Target, a bacterial DUF3024 domain-containing protein: MAFSEFEQKRYEKIVGSYIETRRPEPRIRDKLDISYRISGQSIEVFEVRPNWRDSSIIHEHPIAKATYVRTKNNWKIYWMRADLKWHGYEPDSTVKTLEQFIGVIDTDEFGCFWG

Starting binder, an antibody Fv: VH: DVQLQESGPSLVKPSQTLSLTCSVTGDTFRVRTWSWIRKFPGNRLEYMGFVSLFGTTRYNPSLKSRISITRDTSKNQYYLDLNSVTTEDTATYYCANGAFEYWGQGTLVTVSA VL: DIVLTQSPATLSVTPGNSVSLSCRASQSISDELHWYQQKSHESPRLLIKYTSESVSGIPSRFSGSGSGTDFTLSINSVETEDFGMYFCQQNYSSPRTFGGGTKLEIK

Predicted complex (target, then binder):
């Protein structure tokens, strides 16, 4: 079930504010940026890198994903491993709020998300 | 290719602060979270702590409030301060990225009167 | 803290033979177990991550297996450059911890 219009606006404010706080300075964004996407019941965070030969081609490198589980009213956290698949984030597999998901990826306690 | 290199004193007196620098050169985008690990005599490895891409720190509770990890991203350097050292802090100190994939050479620090 | 117990402490092997090194965790750590090699006068080198995931630049004779509490590093046809210390390390619970190591030496 997709997010309601109200839910989507709320989550965009929360994640969007975080992403804006953490984006690299404007002068390097044409080489490396971060962004997010809301899709279905999931919020994905990714790095953005333009192709070095053709700057109109944009590469997105997945970092983290939070999927809302309505029956439990919590969020399942995923991260991208070298096999290029989403894996559950075993140290904190679920959190209660989107703000807590942001805290987990910002802290990056085990070096999984940002490198 | 990326290289990490520790620098600092090799001898520190008890009760002083041990201060080390890790310098990152080469492909510095490969190292965006920064850790310190130490190896005691007898081959015991201990994770000390790290600083995240965004400046958030996490420390091994065994070091309590004695440890501080800071960084200067404009210089591609990050720093370890370990306060109030004793002879039990004698170890080889390594810097590494957050995932422990890239390691420095290690620097032996002896704590002795 | 999660304790990782490595056995044996020392393993003597003739080059060309295969060996297995054990790491046992004090509680389940899912697949969050990593293996490092450290030769004399060198820094640790990541060999295997997440129990069995290969690392670029590591010879294919190194492989990992296990889950939960019992993990194994296998070295097929040991070569002379493989002698040294081997450590396991967990990323399941803070603080991150290492095993006590296994010394691989020439028989």
């Amino acid at each position: 079930m997709a997010f309601s219009e109200f839910e989507q606006k709320r989550y965009e404010k929360i994640v969007g504010s975080y992403i804006e706080t953490r984006r690299p300075e404007p002068r390097i964004r044409d080489k490396l940026d971060i962004s997010y996407r809301i899709s279905g019941q999931s919020i994905e965070v990714f790095e953005v890198r333009p192709n070095w030969r053709d700057s109109s081609i944009i590469h997105e490198h997945p970092i983290a994903k939070a999927t809302y589980v309505r029956t439990k009213n919590n969020w399942k956290i995923y991260w991208m491993r070298a096999d290029l698949k989403w894996h559950g984030y075993e140290p904190d597999s679920t959190v209660k709020t989107l703000e807590q998901f942001i805290g987990v990826i910002d802290t990056d306690e085990f070096g999984c998300f940002w490198g | 290719d990326v290289q990490l290199q520790e620098s600092g004193p090799s001898l520190v007196k008890p009760s002083q602060t041990l201060s080390l620098t890790c310098s990152v050169t080469g492909d510095t985008f490969r190292v965006r979270t920064w850790s310190w690990i130490r190896k005691f005599p007898g081959n015991r490895l201990e994770y000390m702590g790290f600083v995240s891409l965004f400046g958030t720190t996490r420390y091994n509770p065994s070091l309590k409030s004695r440890i501080s990890i800071t960084r200067d991203t404009s210089k591609n350097q990050y720093y370890l301060d370990l306060n109030s050292v004793t002879t039990e802090d004698t170890a080889t100190y390594y810097c590494a990225n957050g995932a422990f994939e890239y390691w420095g050479q290690g620097t032996l620090v002896t704590v002795s009167a | 803290d999660i304790v990782l117990t490595q056995s044996p402490a020392t393993l003597s092997v003739t080059p060309g033979n295969s060996v297995s090194l054990s790491c046992r965790a004090s509680q389940s750590i899912s697949d969050e177990l990593h293996w490092y090699q450290q030769k004399s006068h060198e820094s640790p080198r990541l060999l295997i991550k997440y129990t069995s995931e290969s690392v670029s630049g590591i010879p294919s004779r190194f492989s990992g297996s296990g889950s939960g509490t019992d993990f194994t590093l296998s070295i097929n046809s040991v070569e002379t450059e493989d002698f040294g210390m081997y450590f396991c390390q967990q990323n399941y619970s803070s603080p991150r911890t290492f095993g006590g190591g296994t010394k691989l030496e020439i028989k």

The site combines helical residues, including Y18, R22, I28, D106 and T107, the strand residues W79 and R81, and the loop running from D108 to G115. Binder residues carry H: or L: for the heavy or light chain, target residues have no prefix, and numbering is sequential along each chain. All structures and binding outcomes here are computed, with no measured affinities behind them. Each trial is compared with the template, the best design so far.

Does L:S94T, in CDR-L3, reduce the binder's affinity for the target?

Prediction: No, it leaves it about as is. L:S94 hydrogen-bonds to E109, while threonine only brushes E109 and F110. That bond appears to contribute little, and the template keeps its serine.

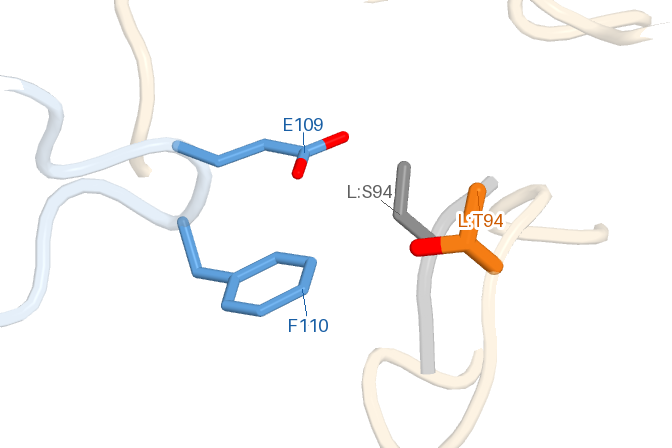
L:S94T beside E109 and F110, with the old side chain in gray, the new one in orange and target residues in blue. Each close-up shows one of several predicted models, with close polar atoms joined by dashes; the text counts only contacts that most of the models share.

Does L:R96Y, in the same loop, strengthen binding?

Prediction: No, binding gets much weaker. L:R96 hydrogen-bonds to the backbone of E109 and rests against F110. The tyrosine variant has no reliable pose, so its contacts cannot be read. Arginine's reach and positive charge probably suit this acidic loop, and it stays.

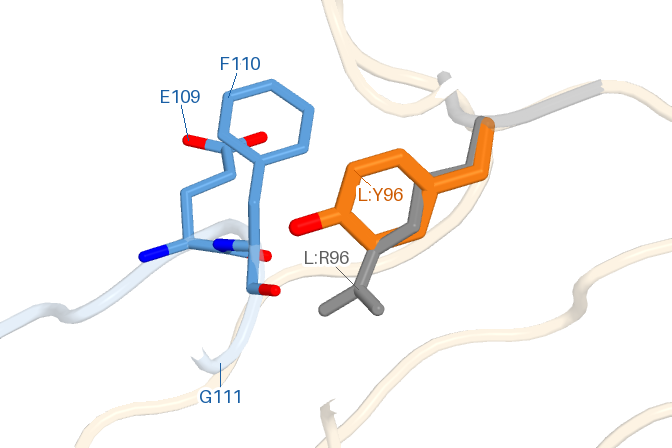
L:R96Y laid onto the template's pose, with E109, F110 and G111.

Where does the combination of H:R32K, H:T56V and L:R96A belong: stronger binder, weaker binder, or no change?

Prediction: Weaker binder. In CDR-H1, lysine gives up the salt bridge from H:R32 to E47 and its hydrogen bond to the W114 backbone, instead lying against W114 and bonding backbone to backbone with G115. Valine in CDR-H2 meets T107 as threonine does. L:A96 still touches F110 but loses the bond to E109. That loss is a plausible cause, though the replacements cannot be separated, and none is kept.

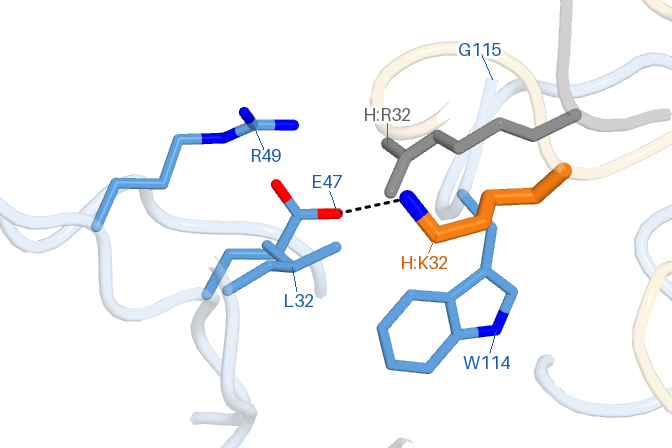
H:R32K with target residues L32, E47, R49, W114 and G115.

Does L:R96V lower the affinity?

Prediction: Yes, it lowers it sharply. Valine preserves contact with F110, but its side chain cannot donate a hydrogen bond to the E109 backbone. Nonpolar contact alone seems a poor substitute for what arginine offers, so the template stands.

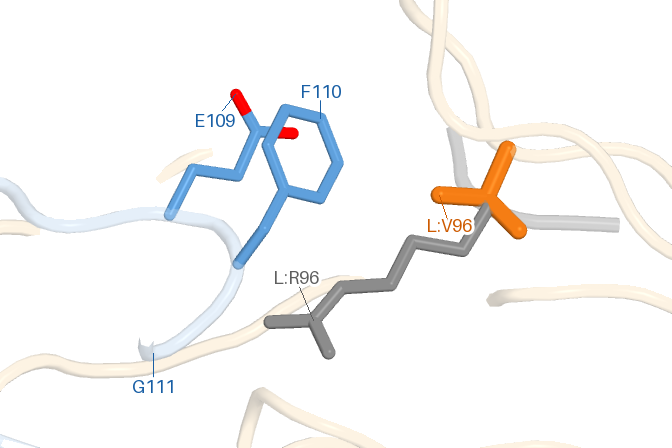
L:R96V near E109, F110 and G111.

Does L:R96P make the binder hold the target more tightly?

Prediction: No, binding gets far weaker. No trustworthy pose emerges. Like tyrosine and valine, proline lacks the long, charged side chain that reaches E109, which may be their common problem. L:R96 remains.

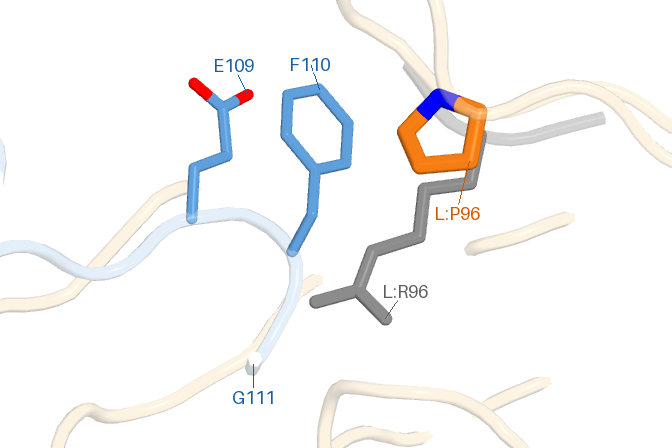
L:R96P with E109, F110 and G111.

Which bin takes H:F54K, in CDR-H2: stronger, weaker, or unchanged?

Prediction: Stronger binder. Phenylalanine lies against R22, D106 and W114, whereas lysine concentrates on D106 and forms a salt bridge with it. The gain comes even though H:T33 loses its hydrogen bonds to G115 and H:R32 its bond to W114. Either the charge pair or removal of the bulky ring could account for it. H:K54 enters the template.

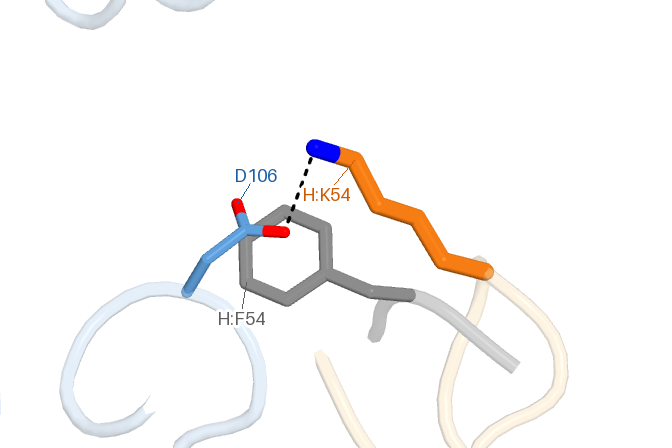
H:F54K beside D106, with the old binder laid onto the new pose.

Does H:T56D, in the same loop, reduce affinity?

Prediction: Yes, it reduces it. Threonine only grazes T107 in this template, and aspartate adds a hydrogen bond to it, so the contacts alone do not explain the loss. A negative charge may be unwelcome among D106, D108 and E109. Threonine stays.

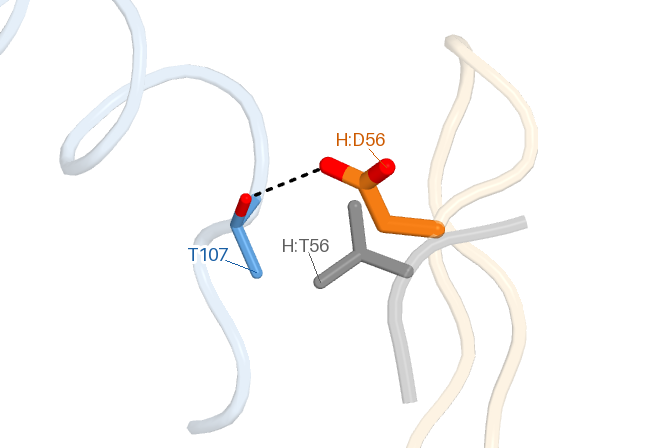
H:T56D next to T107.

Does H:K54L strengthen the binding of the binder to the target?

Prediction: Yes, it strengthens binding. The salt bridge disappears, but leucine settles against Y18 and D106, and its backbone hydrogen-bonds to D106. Nearby, H:S52 gains its own bond to D106 and H:T56 closes on T107. Since leucine improves on lysine, which improves on phenylalanine, fit probably matters more here than charge. H:L54 is carried forward.

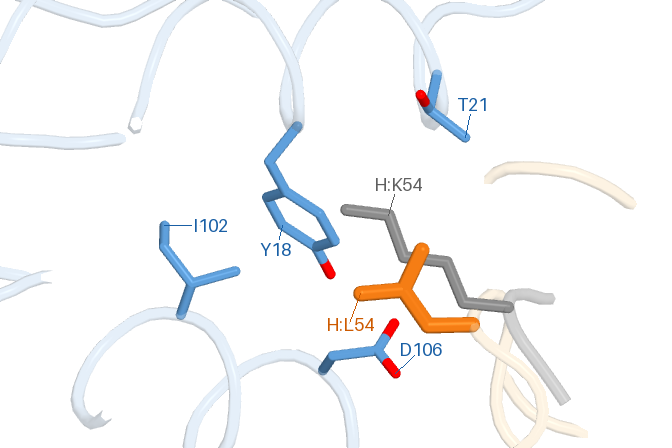
H:K54L with Y18, T21, I102 and D106, the old binder laid onto the new pose.

Taken together, do H:L53A, H:G55D and L:R96A give a stronger binder, a weaker one, or no change?

Prediction: A much weaker binder. In the template, H:L53 leans on T21 and R22, H:G55 has no lasting target contact, and L:R96 holds E109 and F110. The variant's pose is too uncertain to interpret. Losing the arginine might suffice, but the two CDR-H2 replacements could also contribute. All three are dropped.

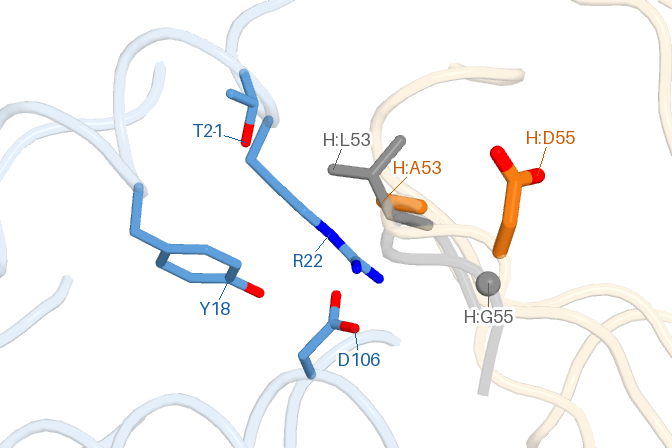
H:L53A and H:G55D near Y18, T21, R22 and D106.

Do H:R32K, H:G98A and L:R96A together reduce affinity?

Prediction: Yes, they reduce it greatly. Arginine and lysine at H:32 both just skim R22. In CDR-H3, alanine extends glycine's faint contacts with F110, G111 and G115 to D108 and E109. L:A96 has no stable hold on the target. Removal of L:R96 is again a likely contributor, though it is not isolated here, and the template is unchanged.

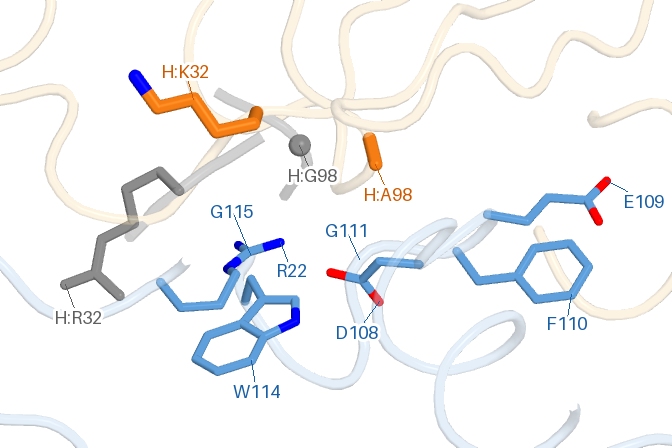
H:G98A and H:R32K with R22, D108 to G111, W114 and G115.

Does L:E32M, in CDR-L1, strengthen binding?

Prediction: No, binding stays about the same. Glutamate makes no persistent contact in this template, and methionine reaches W79 and R81 only lightly. L:E53 also picks up contact with A82. These additions seem too small to matter, and the replacement is set aside.

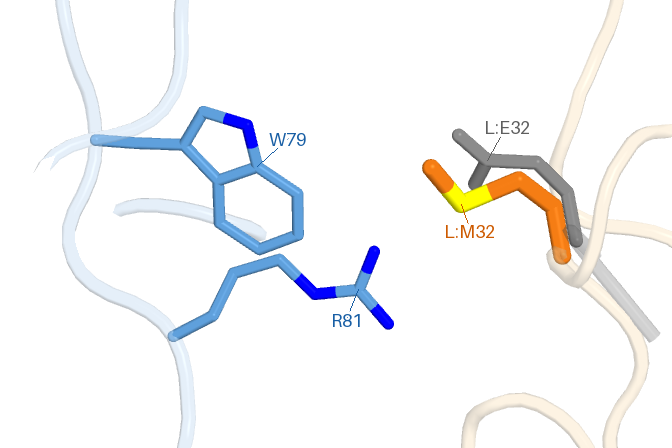
L:E32M beside W79 and R81.

How would you sort H:R30K, in CDR-H1: stronger, weaker, or no change?

Prediction: No real change. Arginine is at the fringe of R22, and lysine has no regular partner, while H:R32 gains contacts with R22 and W114. Exchanging one positive side chain for another at this edge appears to matter little. The template retains H:R30.

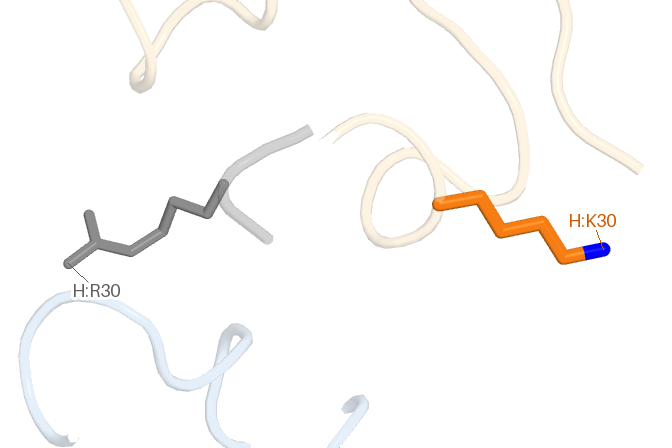
H:R30K, with the old binder laid onto the new pose and no target residue near enough to draw.

Does L:Y50F, in CDR-L2, cost the binder affinity?

Prediction: No, it leaves it essentially as is. Both rings sit against W79 and R81, suggesting that the aromatic surface makes this contact and the hydroxyl is dispensable. With nothing gained, tyrosine stays.

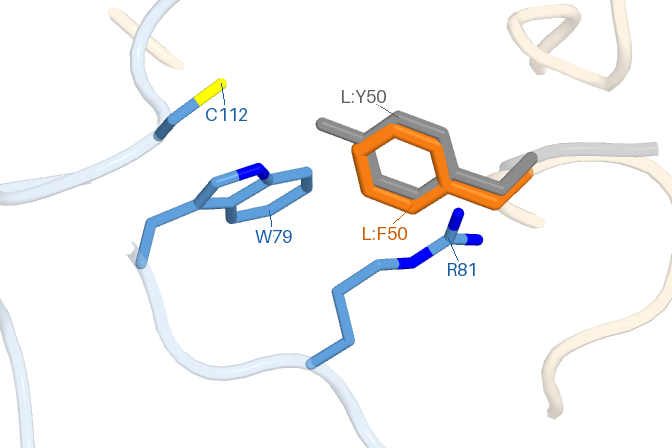
L:Y50F with W79, R81 and C112.

Do H:T28Y, L:E32M and L:N91S together strengthen binding?

Prediction: Yes, they strengthen it. In CDR-H1, threonine has no consistent contact, whereas tyrosine covers the target's nonpolar I28 and L32. L:M32 now rests on W79. In CDR-L3, serine keeps asparagine's contact with F110 but loses the hydrogen bond to its backbone. Added hydrophobic contact is a reasonable explanation. L:E32M makes little difference alone, but neither of the others is isolated, so the credit belongs to the set. All three join the template.

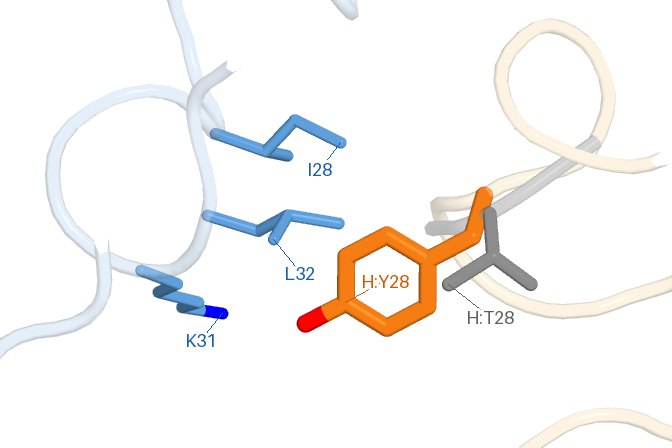
H:T28Y with target residues I28, K31 and L32.

Which bin suits H:N97T, in CDR-H3: stronger, weaker, or unchanged?

Prediction: No appreciable change. Asparagine sits against G115, the target's last residue, and the shorter threonine scarcely reaches it. This contact apparently can loosen at little cost. H:N97 is retained.

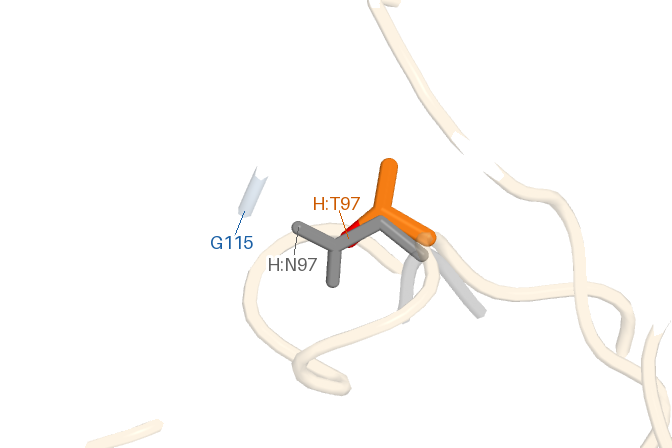
H:N97T beside G115.

Do H:D27F, H:R32I and L:Y50E together reduce the binder's affinity?

Prediction: Yes, they reduce it. In CDR-H1, phenylalanine keeps the contact with I28 but forfeits the salt bridge from H:D27 to R27. Isoleucine removes a like-charge encounter with R49, along with the hydrogen bond to the W114 backbone. L:E50 touches W79 and forms a salt bridge with R81, but L:E53 loses its own, so R81 merely changes partners. The net loss of polar bonds may explain the result, though no single replacement can be blamed. None is adopted.

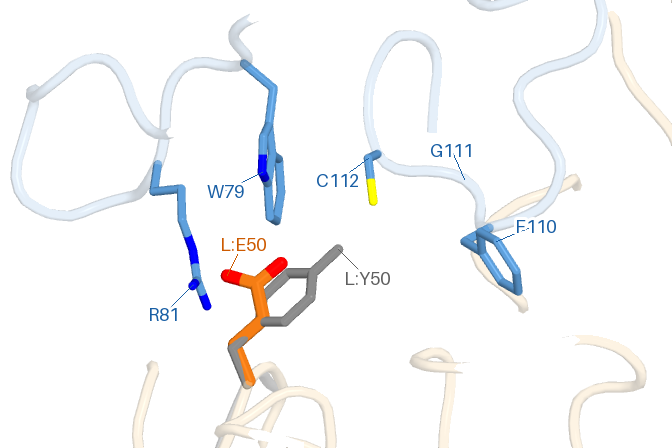
L:Y50E with W79, R81, F110, G111 and C112.

The best design carries H:T28Y, H:F54L, L:E32M and L:N91S. Its modelled interface is confident, and it is predicted to bind far more strongly than the starting binder.

Final sequence: VH: DVQLQESGPSLVKPSQTLSLTCSVTGDYFRVRTWSWIRKFPGNRLEYMGFVSLLGTTRYNPSLKSRISITRDTSKNQYYLDLNSVTTEDTATYYCANGAFEYWGQGTLVTVSA VL: DIVLTQSPATLSVTPGNSVSLSCRASQSISDMLHWYQQKSHESPRLLIKYTSESVSGIPSRFSGSGSGTDFTLSINSVETEDFGMYFCQQSYSSPRTFGGGTKLEIK

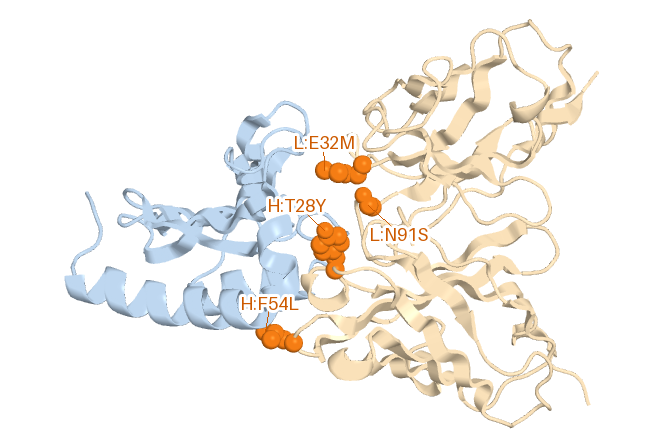
The final complex, with the target in pale blue, the binder in pale orange and side chains that differ from the start as orange spheres.

What does this target want from a binder? The predictions most clearly favor arginine at L:96, bonded to the E109 backbone and lying against F110, with H:R58 supplying a salt bridge to E109. At H:54 they prefer leucine, fitted between Y18 and D106, to lysine or phenylalanine. They also favor, as a group, tyrosine at H:28 over I28 and L32, methionine at L:32 on W79, and serine at L:91. Either tyrosine or phenylalanine serves at L:50, against W79 and R81.

The best model also pairs H:D27 with R27, and L:D31 and L:E53 with R81, though these salt bridges are not tested singly. The replacements tried at L:94, H:30 and H:97 make little difference. The predictions argue against giving up L:R96, placing aspartate at H:56 beside the acidic stretch, or assuming that a new hydrogen bond or salt bridge is enough to improve a design.